# Design review: a minibinder against ribosomal protein bL9

The target is the bacterial large ribosomal subunit protein bL9.

Target sequence: MKVILKENIEKLGFKDEIVDVKNGFARNFLIPKNKAVIATENAIKVLNENLRQQESKLKEEIENANKTLEELSKLNIVIKSKLQEDGKKLFGSISSKQLVDEIGKHGIEIDRKFVKLNSVKEIGSYTAEIRLHRKVNCSLEFKVVSDKN

Starting binder sequence: GSAVADGLERLFRDNPDAARKIRDSLEDFRDGIRKKFGKNPTFEQARDYIREDLGMEAFVKEIFKDYGIKLTNEDVADELAEEYAKYILAEQ

A model of the two together, with the target as the first chain:
Amino acid sequence: MKVILKENIEKLGFKDEIVDVKNGFARNFLIPKNKAVIATENAIKVLNENLRQQESKLKEEIENANKTLEELSKLNIVIKSKLQEDGKKLFGSISSKQLVDEIGKHGIEIDRKFVKLNSVKEIGSYTAEIRLHRKVNCSLEFKVVSDKN
Amino acid sequence: GSAVADGLERLFRDNPDAARKIRDSLEDFRDGIRKKFGKNPTFEQARDYIREDLGMEAFVKEIFKDYGIKLTNEDVADELAEEYAKYILAEQ
Repeated sequence: MKVILKENIEKLGFKDEIVDVKNGFARNFLIPKNKAVIATENAIKVLNENLRQQESKLKEEIENANKTLEELSKLNIVIKSKLQEDGKKLFGSISSKQLVDEIGKHGIEIDRKFVKLNSVKEIGSYTAEIRLHRKVNCSLEFKVVSDKN
Repeated sequence: GSAVADGLERLFRDNPDAARKIRDSLEDFRDGIRKKFGKNPTFEQARDYIREDLGMEAFVKEIFKDYGIKLTNEDVADELAEEYAKYILAEQ
């Protein structure tokens, strides 16, 4: 079913975003906890009117998110990790927290709740999907290399 | 040992309301997997379908929290997708 988010929800989406979700997820979690409402025709009309009334604020938010996007595109992110005996596999996987912490060393703060990272278990080059705002997304390339004591 | 596996078993055993919410979620995924892959999905097909869902980790973590089940890891999306796939394929 389609729902309108009333708050930012980790990995799912931002406040005021319309998302398609499993029925049980909406009925047993999102709606009872007031995290979303059903995206009826009337609810969408109310949403659009509210967004129109906040147009200036939303434009400023998007501009700030685009500045962050530009800063991220300039980074060379390298994560060092320990290898297993085979010289290729990591002892663990790279987490979104580790990536966000590394980005933070360059003076850029990212909400790790909106970082999507596939399982990273070997050295190599990877991409992470980062949502900076409801309308602003980026793909960030990074490298995982050996940590040489 | 899987903390997610242990948590799900505990919910199914001890918490009928939580179990119902988890079964509703499992049914939704079973229906989606059957629609995409037919009657005989592989484990990997089921697991990957579930892993790509953008709200399922938050859903199950909140149910575990509501019913006092502690997780050792903050990021459980991979483990959760594996456990859900096991439950779905076991029901065949």

All structures here are predicted, and every change in binding is calculated from them rather than measured.

## Mutant 1: D28H

With D28H, computed binding goes down sharply. Binder D28, in helix 2, lies against target K22 and hydrogen-bonds to the backbone of target G24. The mutant cannot be placed reliably, so its contacts are unknown. Histidine probably fits poorly where a small carboxylate meets the backbone beside a lysine.

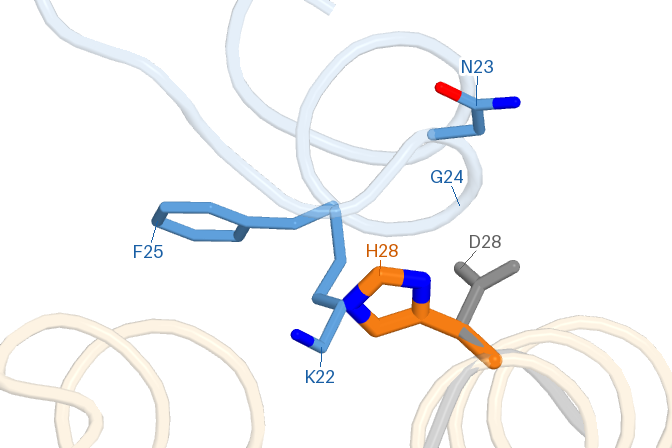
D28H overlaid on the earlier pose near target K22, N23, G24 and F25, with the old side chain gray, the new one orange and target residues blue. Dashes in these pictures mark polar contacts in a single prediction; the text follows the consensus of the predictions, so the two can differ.

## Mutant 2: D24V, D53L, A58E

Together, D24V, D53L and A58E are strongly disfavored by the calculation. Binder D24 hydrogen-bonds to target N28, while binder D53 and A58 only graze target K22 and F29, respectively. No dependable complex emerges. Valine cannot make the aspartate's hydrogen bond, which may matter, but the edits cannot be separated.

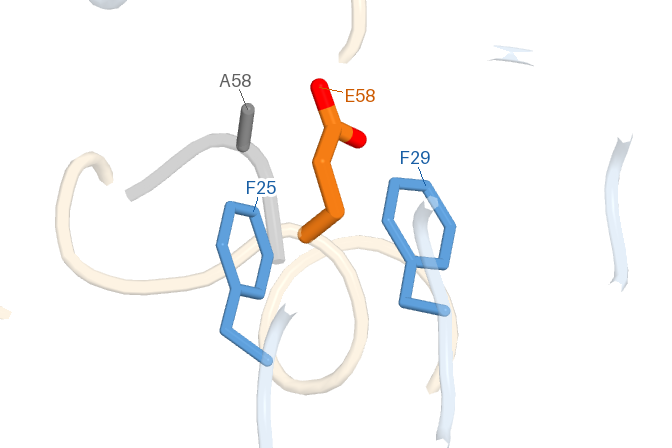
A58E beside target F25 and F29.

## Mutant 3: Y49L

Y49L reduces predicted binding. Binder Y49 reaches from helix 3 to hydrogen-bond with target K22. The mutant's placement is uncertain, but leucine is shorter and has no hydroxyl, so losing that bond is a plausible cause.

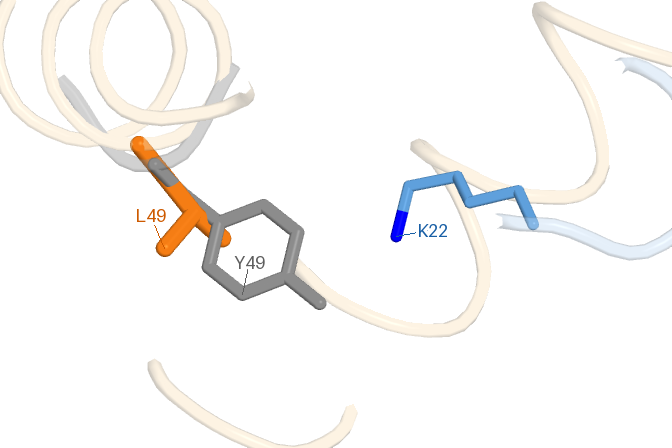
Y49L beside target K22.

## Mutant 4: D24A, E74V, D78E

The combination of D24A, E74V and D78E is predicted to be highly deleterious. Beforehand, binder D24 bonds to target N28, binder E74 forms a salt bridge with target R112, and binder D78 brushes target S119. The model finds no convincing arrangement afterward. Removing carboxylates from separate parts of the interface may be responsible.

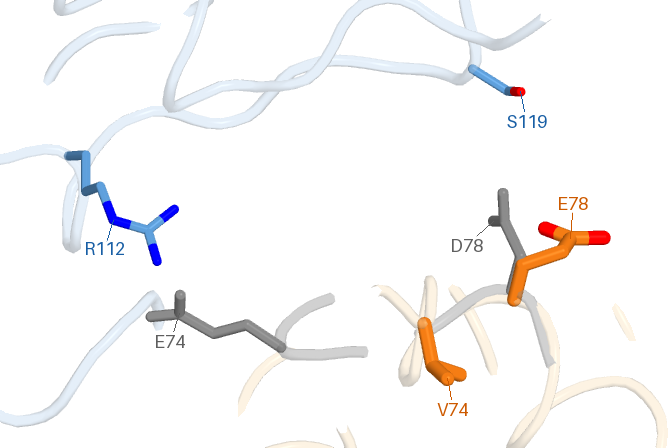
D78E and E74V overlaid on the earlier pose, with target R112 and S119.

## Mutant 5: L54P

L54P improves predicted binding and becomes the working design. Binder L54, in the loop between helices 3 and 4, rests against target L12 and shares a backbone hydrogen bond with it. Proline keeps the packing and loses the bond, so the contacts do not explain the gain. Its ring may hold the loop in a useful shape.

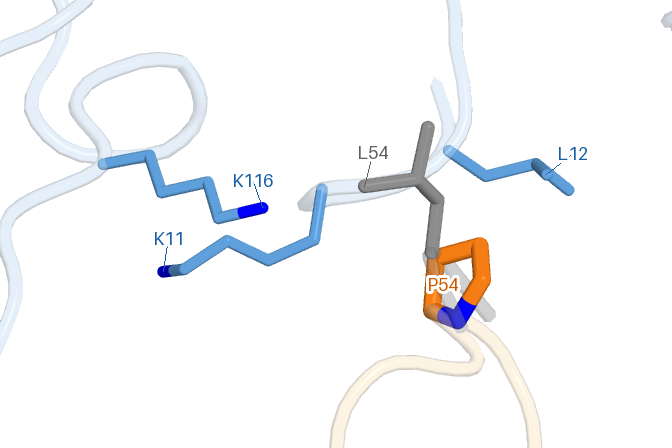
L54P with target K11, L12 and K116.

## Mutant 6: G1S, F59Y, L80I

Computed binding goes up with G1S, F59Y and L80I, and all are carried forward. Binder F59, in helix 4, sits against target F25, N28 and F29. Tyrosine preserves that packing and adds a hydrogen bond to target N28. This is the likeliest source of the gain, since binder positions 1 and 80 make no lasting target contact, although F59Y is not tested alone.

Elsewhere, binder D53, E57 and A58 settle against target K22, K11 and F25, respectively. Packing is lost between binder P54 and target L12, and between binder E62 and target K33.

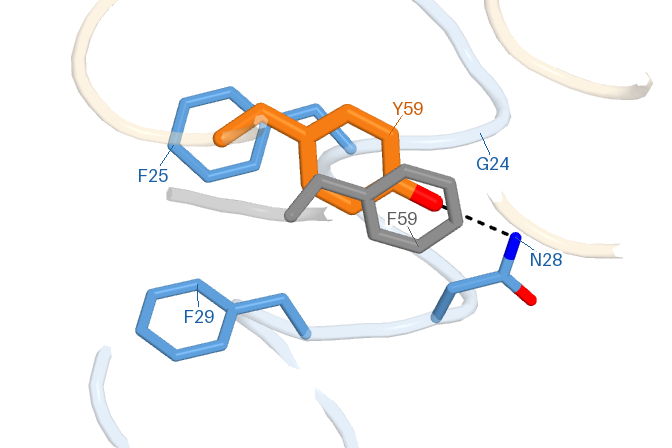
F59Y with target G24, F25, N28 and F29.

## Mutant 7: R20L, D28N, D66N

Predicted binding is greatly reduced by R20L, D28N and D66N. Asparagine at binder position 28 loses the contacts with target K22 and G24, and binder D24 no longer bonds to target N28. Binder position 20 gives up a marginal contact. Binder position 66 trades its salt bridge to target K33 for packing against target F29, while binder E62 picks up that lysine. Read alongside mutant 1, this suggests that position 28 needs aspartate's charge as well as its size.

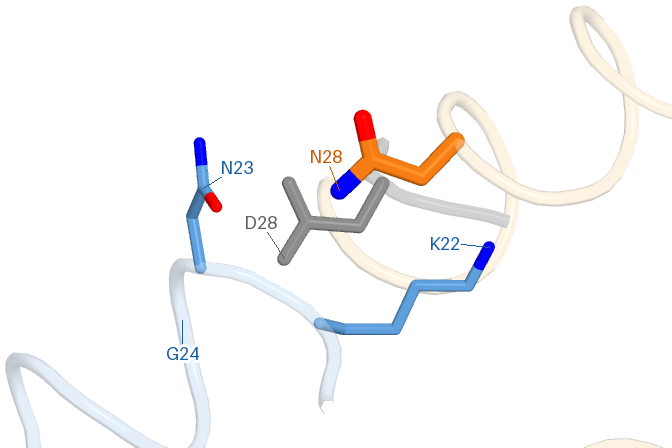
D28N with target K22, N23 and G24.

## Mutant 8: K21R, E57D, D66N

The calculation heavily disfavors K21R with E57D and D66N. In the working design, binder K21 lies against target N28, binder E57 lies against target K11, and binder D66 pairs with target K33. The mutant has no trustworthy placement. A bulkier base or a shorter acid could disturb the packing, but the cause is unresolved.

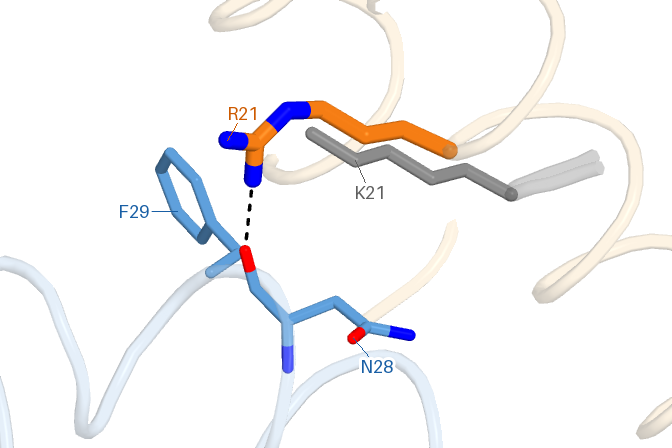
K21R near target N28 and F29.

## Mutant 9: A3E, F12L, D66V

A3E, F12L and D66V are predicted to be beneficial together and join the working design. Binder positions 3 and 12, in helix 1, have no persistent target contact before or after. Binder V66 gives up the salt bridge to target K33 and only skims target F29, but binder I63 now packs against that ring. A more hydrophobic surface may suit this aromatic patch, though helix 1 could also contribute indirectly.

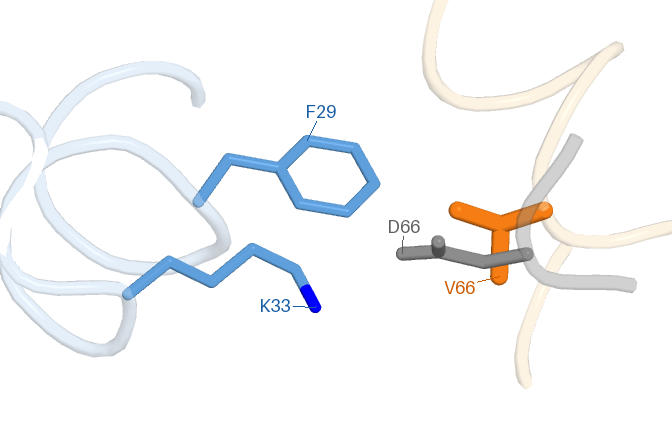
D66V near target F29 and K33.

## Mutant 10: R20L, E74A, D75A

With R20L, E74A and D75A, computed binding goes down steeply. In the loop before helix 5, binder E74 pairs with target R112, although it sits near the like charge of target E10. Binder D75 forms a salt bridge with target K11, nestles against target S95 and S96, and hydrogen-bonds to the latter's side chain and backbone.

None of the new side chains holds a target contact. The binder shifts, gaining some contacts elsewhere but losing the bond from its R51 to target N118 and its packing around target K11. The loop's acids appear to help set its orientation.

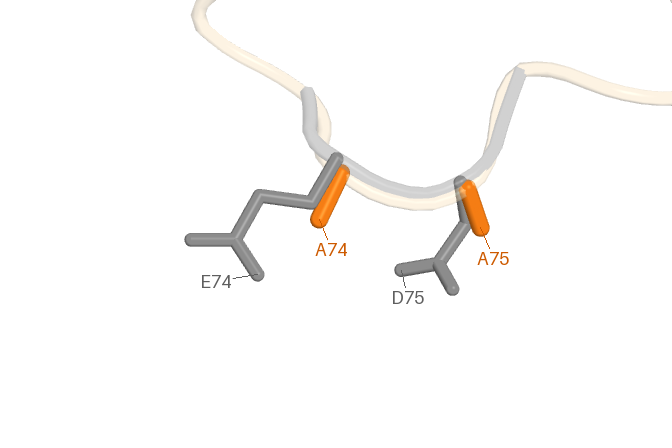
D75A and E74A, with the old binder superimposed on the new pose.

## Mutant 11: E57A, Y59F, D75E

E57A, Y59F and D75E reduce predicted binding by a large margin. Binder A57 loses touch with target K11. Binder F59 still meets target F25 and F29 but cannot hydrogen-bond to target N28. Binder E75 pairs with target R112 in place of target K11, S95 and S96. Each edit removes an interaction, so any could contribute.

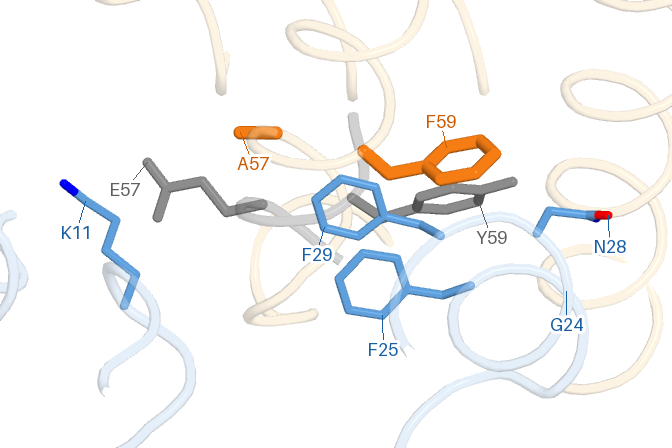
Y59F and E57A with target K11, G24, F25, N28 and F29.

## Mutant 12: D28Y, E57D, D78H

Combining D28Y, E57D and D78H is predicted to be severely deleterious. In the working design, binder D78 in helix 5 lies against target N118 and S119 and bonds to the latter's backbone. Binder D28 still engages target K22 and G24, and binder E57 meets target K11. The new contacts cannot be read with confidence, but rings probably fit badly where short acids approach the target backbone.

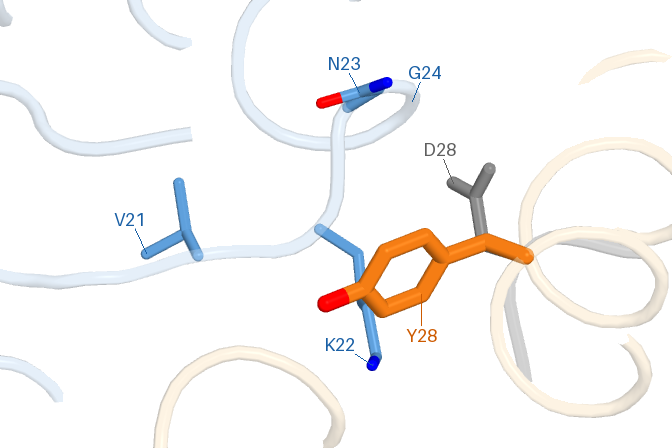
D28Y overlaid on the earlier pose, with target V21, K22, N23 and G24.

## Mutant 13: D75E

D75E alone is strongly disfavored by the calculation. Binder D75 engages target K11, S95 and S96, whereas the glutamate finds no stable partner. Binder R51 also loses target N118, and binder E57 and A58 lose their packing against target K11. Because the charge is unchanged, the extra methylene probably pushes the carboxylate out of register. This edit could by itself account for mutant 11.

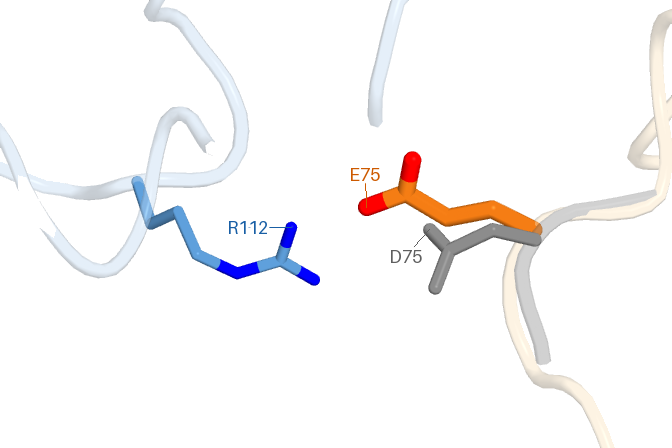
D75E near target R112, with the old binder superimposed on the new pose.

## Mutant 14: R20D

R20D leaves predicted binding essentially unchanged and is not kept. Binder R20, in helix 2, only grazes target N28, and the aspartate makes no lasting contact. A salt bridge appears between binder E62 and target K33 without evident benefit. Tolerance of a charge reversal suggests that position 20 is peripheral.

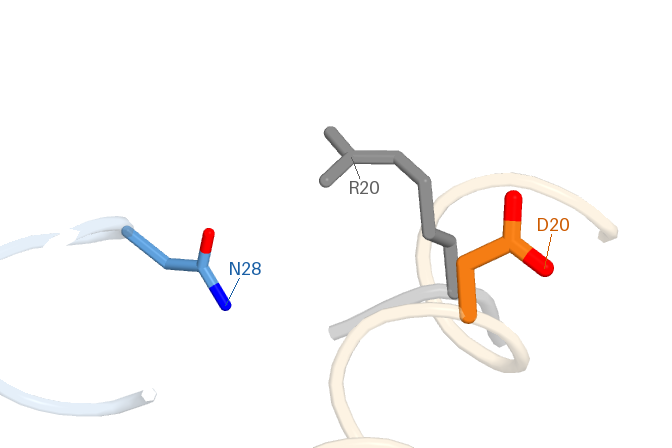
R20D near target N28.

## Mutant 15: P54N, D75N, D78Y

Computed binding goes down with P54N, D75N and D78Y. Binder N54 replaces proline's glancing contacts with a backbone hydrogen bond to target K116. Binder N75 hydrogen-bonds to target K11 and S96 and touches target L117, but lacks the salt bridge. Binder Y78 loses the bond to target S119 and scarcely reaches target N118. The penalty is smaller than for D75E, perhaps because asparagine preserves aspartate's length, though the other edits blur the comparison.

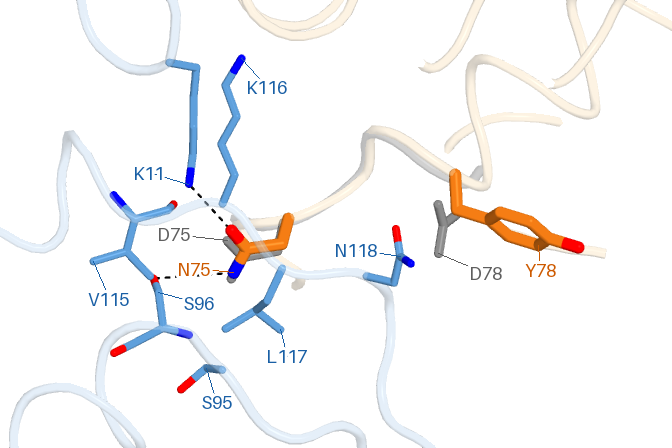
D75N and D78Y with target K11, S95, S96, V115, K116, L117 and N118.

## Mutant 16: E57A, E62L, I63K

For E57A, E62L and I63K, predicted binding is much reduced. All lie in binder helix 4, where E57 meets target K11, and E62 and I63 rest against target F29. No reliable bound arrangement results. Putting lysine's charge against the aromatic ring may be costly, as may shortening position 57, but neither is isolated.

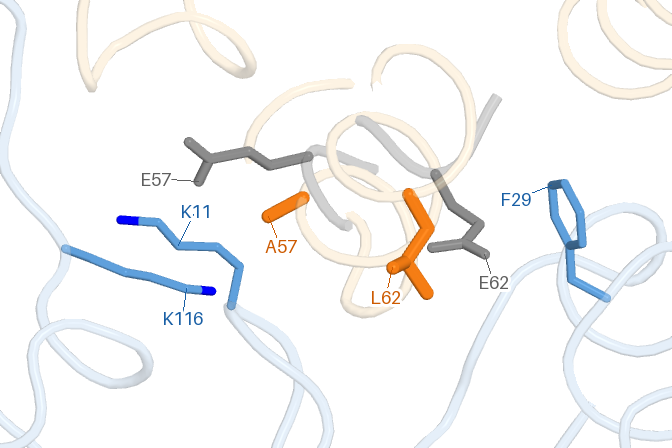
E62L and E57A overlaid on the earlier pose, with target K11, F29 and K116.

## The best design and what the predictions favor

Mutant 9 is the best overall, with computed binding far above that of the start. It carries G1S, A3E, F12L, L54P, F59Y, D66V and L80I.

Final binder sequence: SSEVADGLERLLRDNPDAARKIRDSLEDFRDGIRKKFGKNPTFEQARDYIREDPGMEAYVKEIFKVYGIKLTNEDVADEIAEEYAKYILAEQ

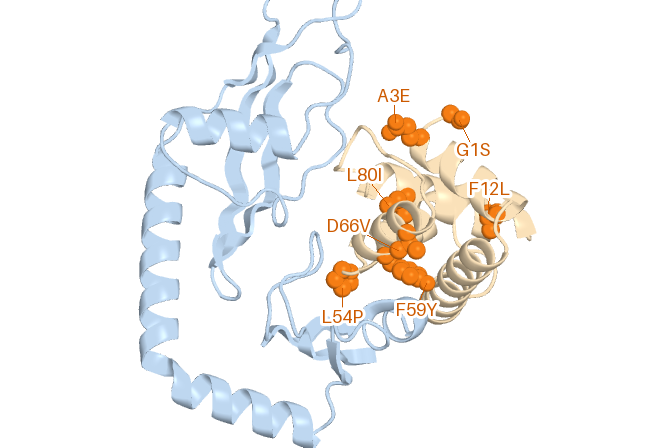
The final complex, with the target pale blue, the binder pale orange and side chains that differ from the start as orange spheres.

The predictions most clearly favor short acids where a target lysine lies near accessible backbone. Binder D28 serves target K22 and G24, and binder D75 serves target K11, S95 and S96. Histidine at 28 and even glutamate at 75 each bring a large computed loss. Binder Y49 is preferred to leucine, apparently because its hydroxyl reaches target K22.

Around target F25, N28 and F29, the favored surface combines nonpolar packing with hydrogen bonding: tyrosine at binder position 59, isoleucine at 63, a small alanine at 58 and aspartate at 24. Binder E57, E74 and D78, facing target K11, R112 and S119, are also worth keeping. The evidence for all these positions comes from combined edits. Proline is favored over leucine at binder position 54, while position 20 tolerates charge reversal and the salt bridge from position 66 is dispensable.

The predictions therefore argue against lengthening or neutralizing the aspartates that meet the target backbone, replacing them with rings, removing the hydroxyls of binder Y49 and Y59, or placing a charge at binder position 63.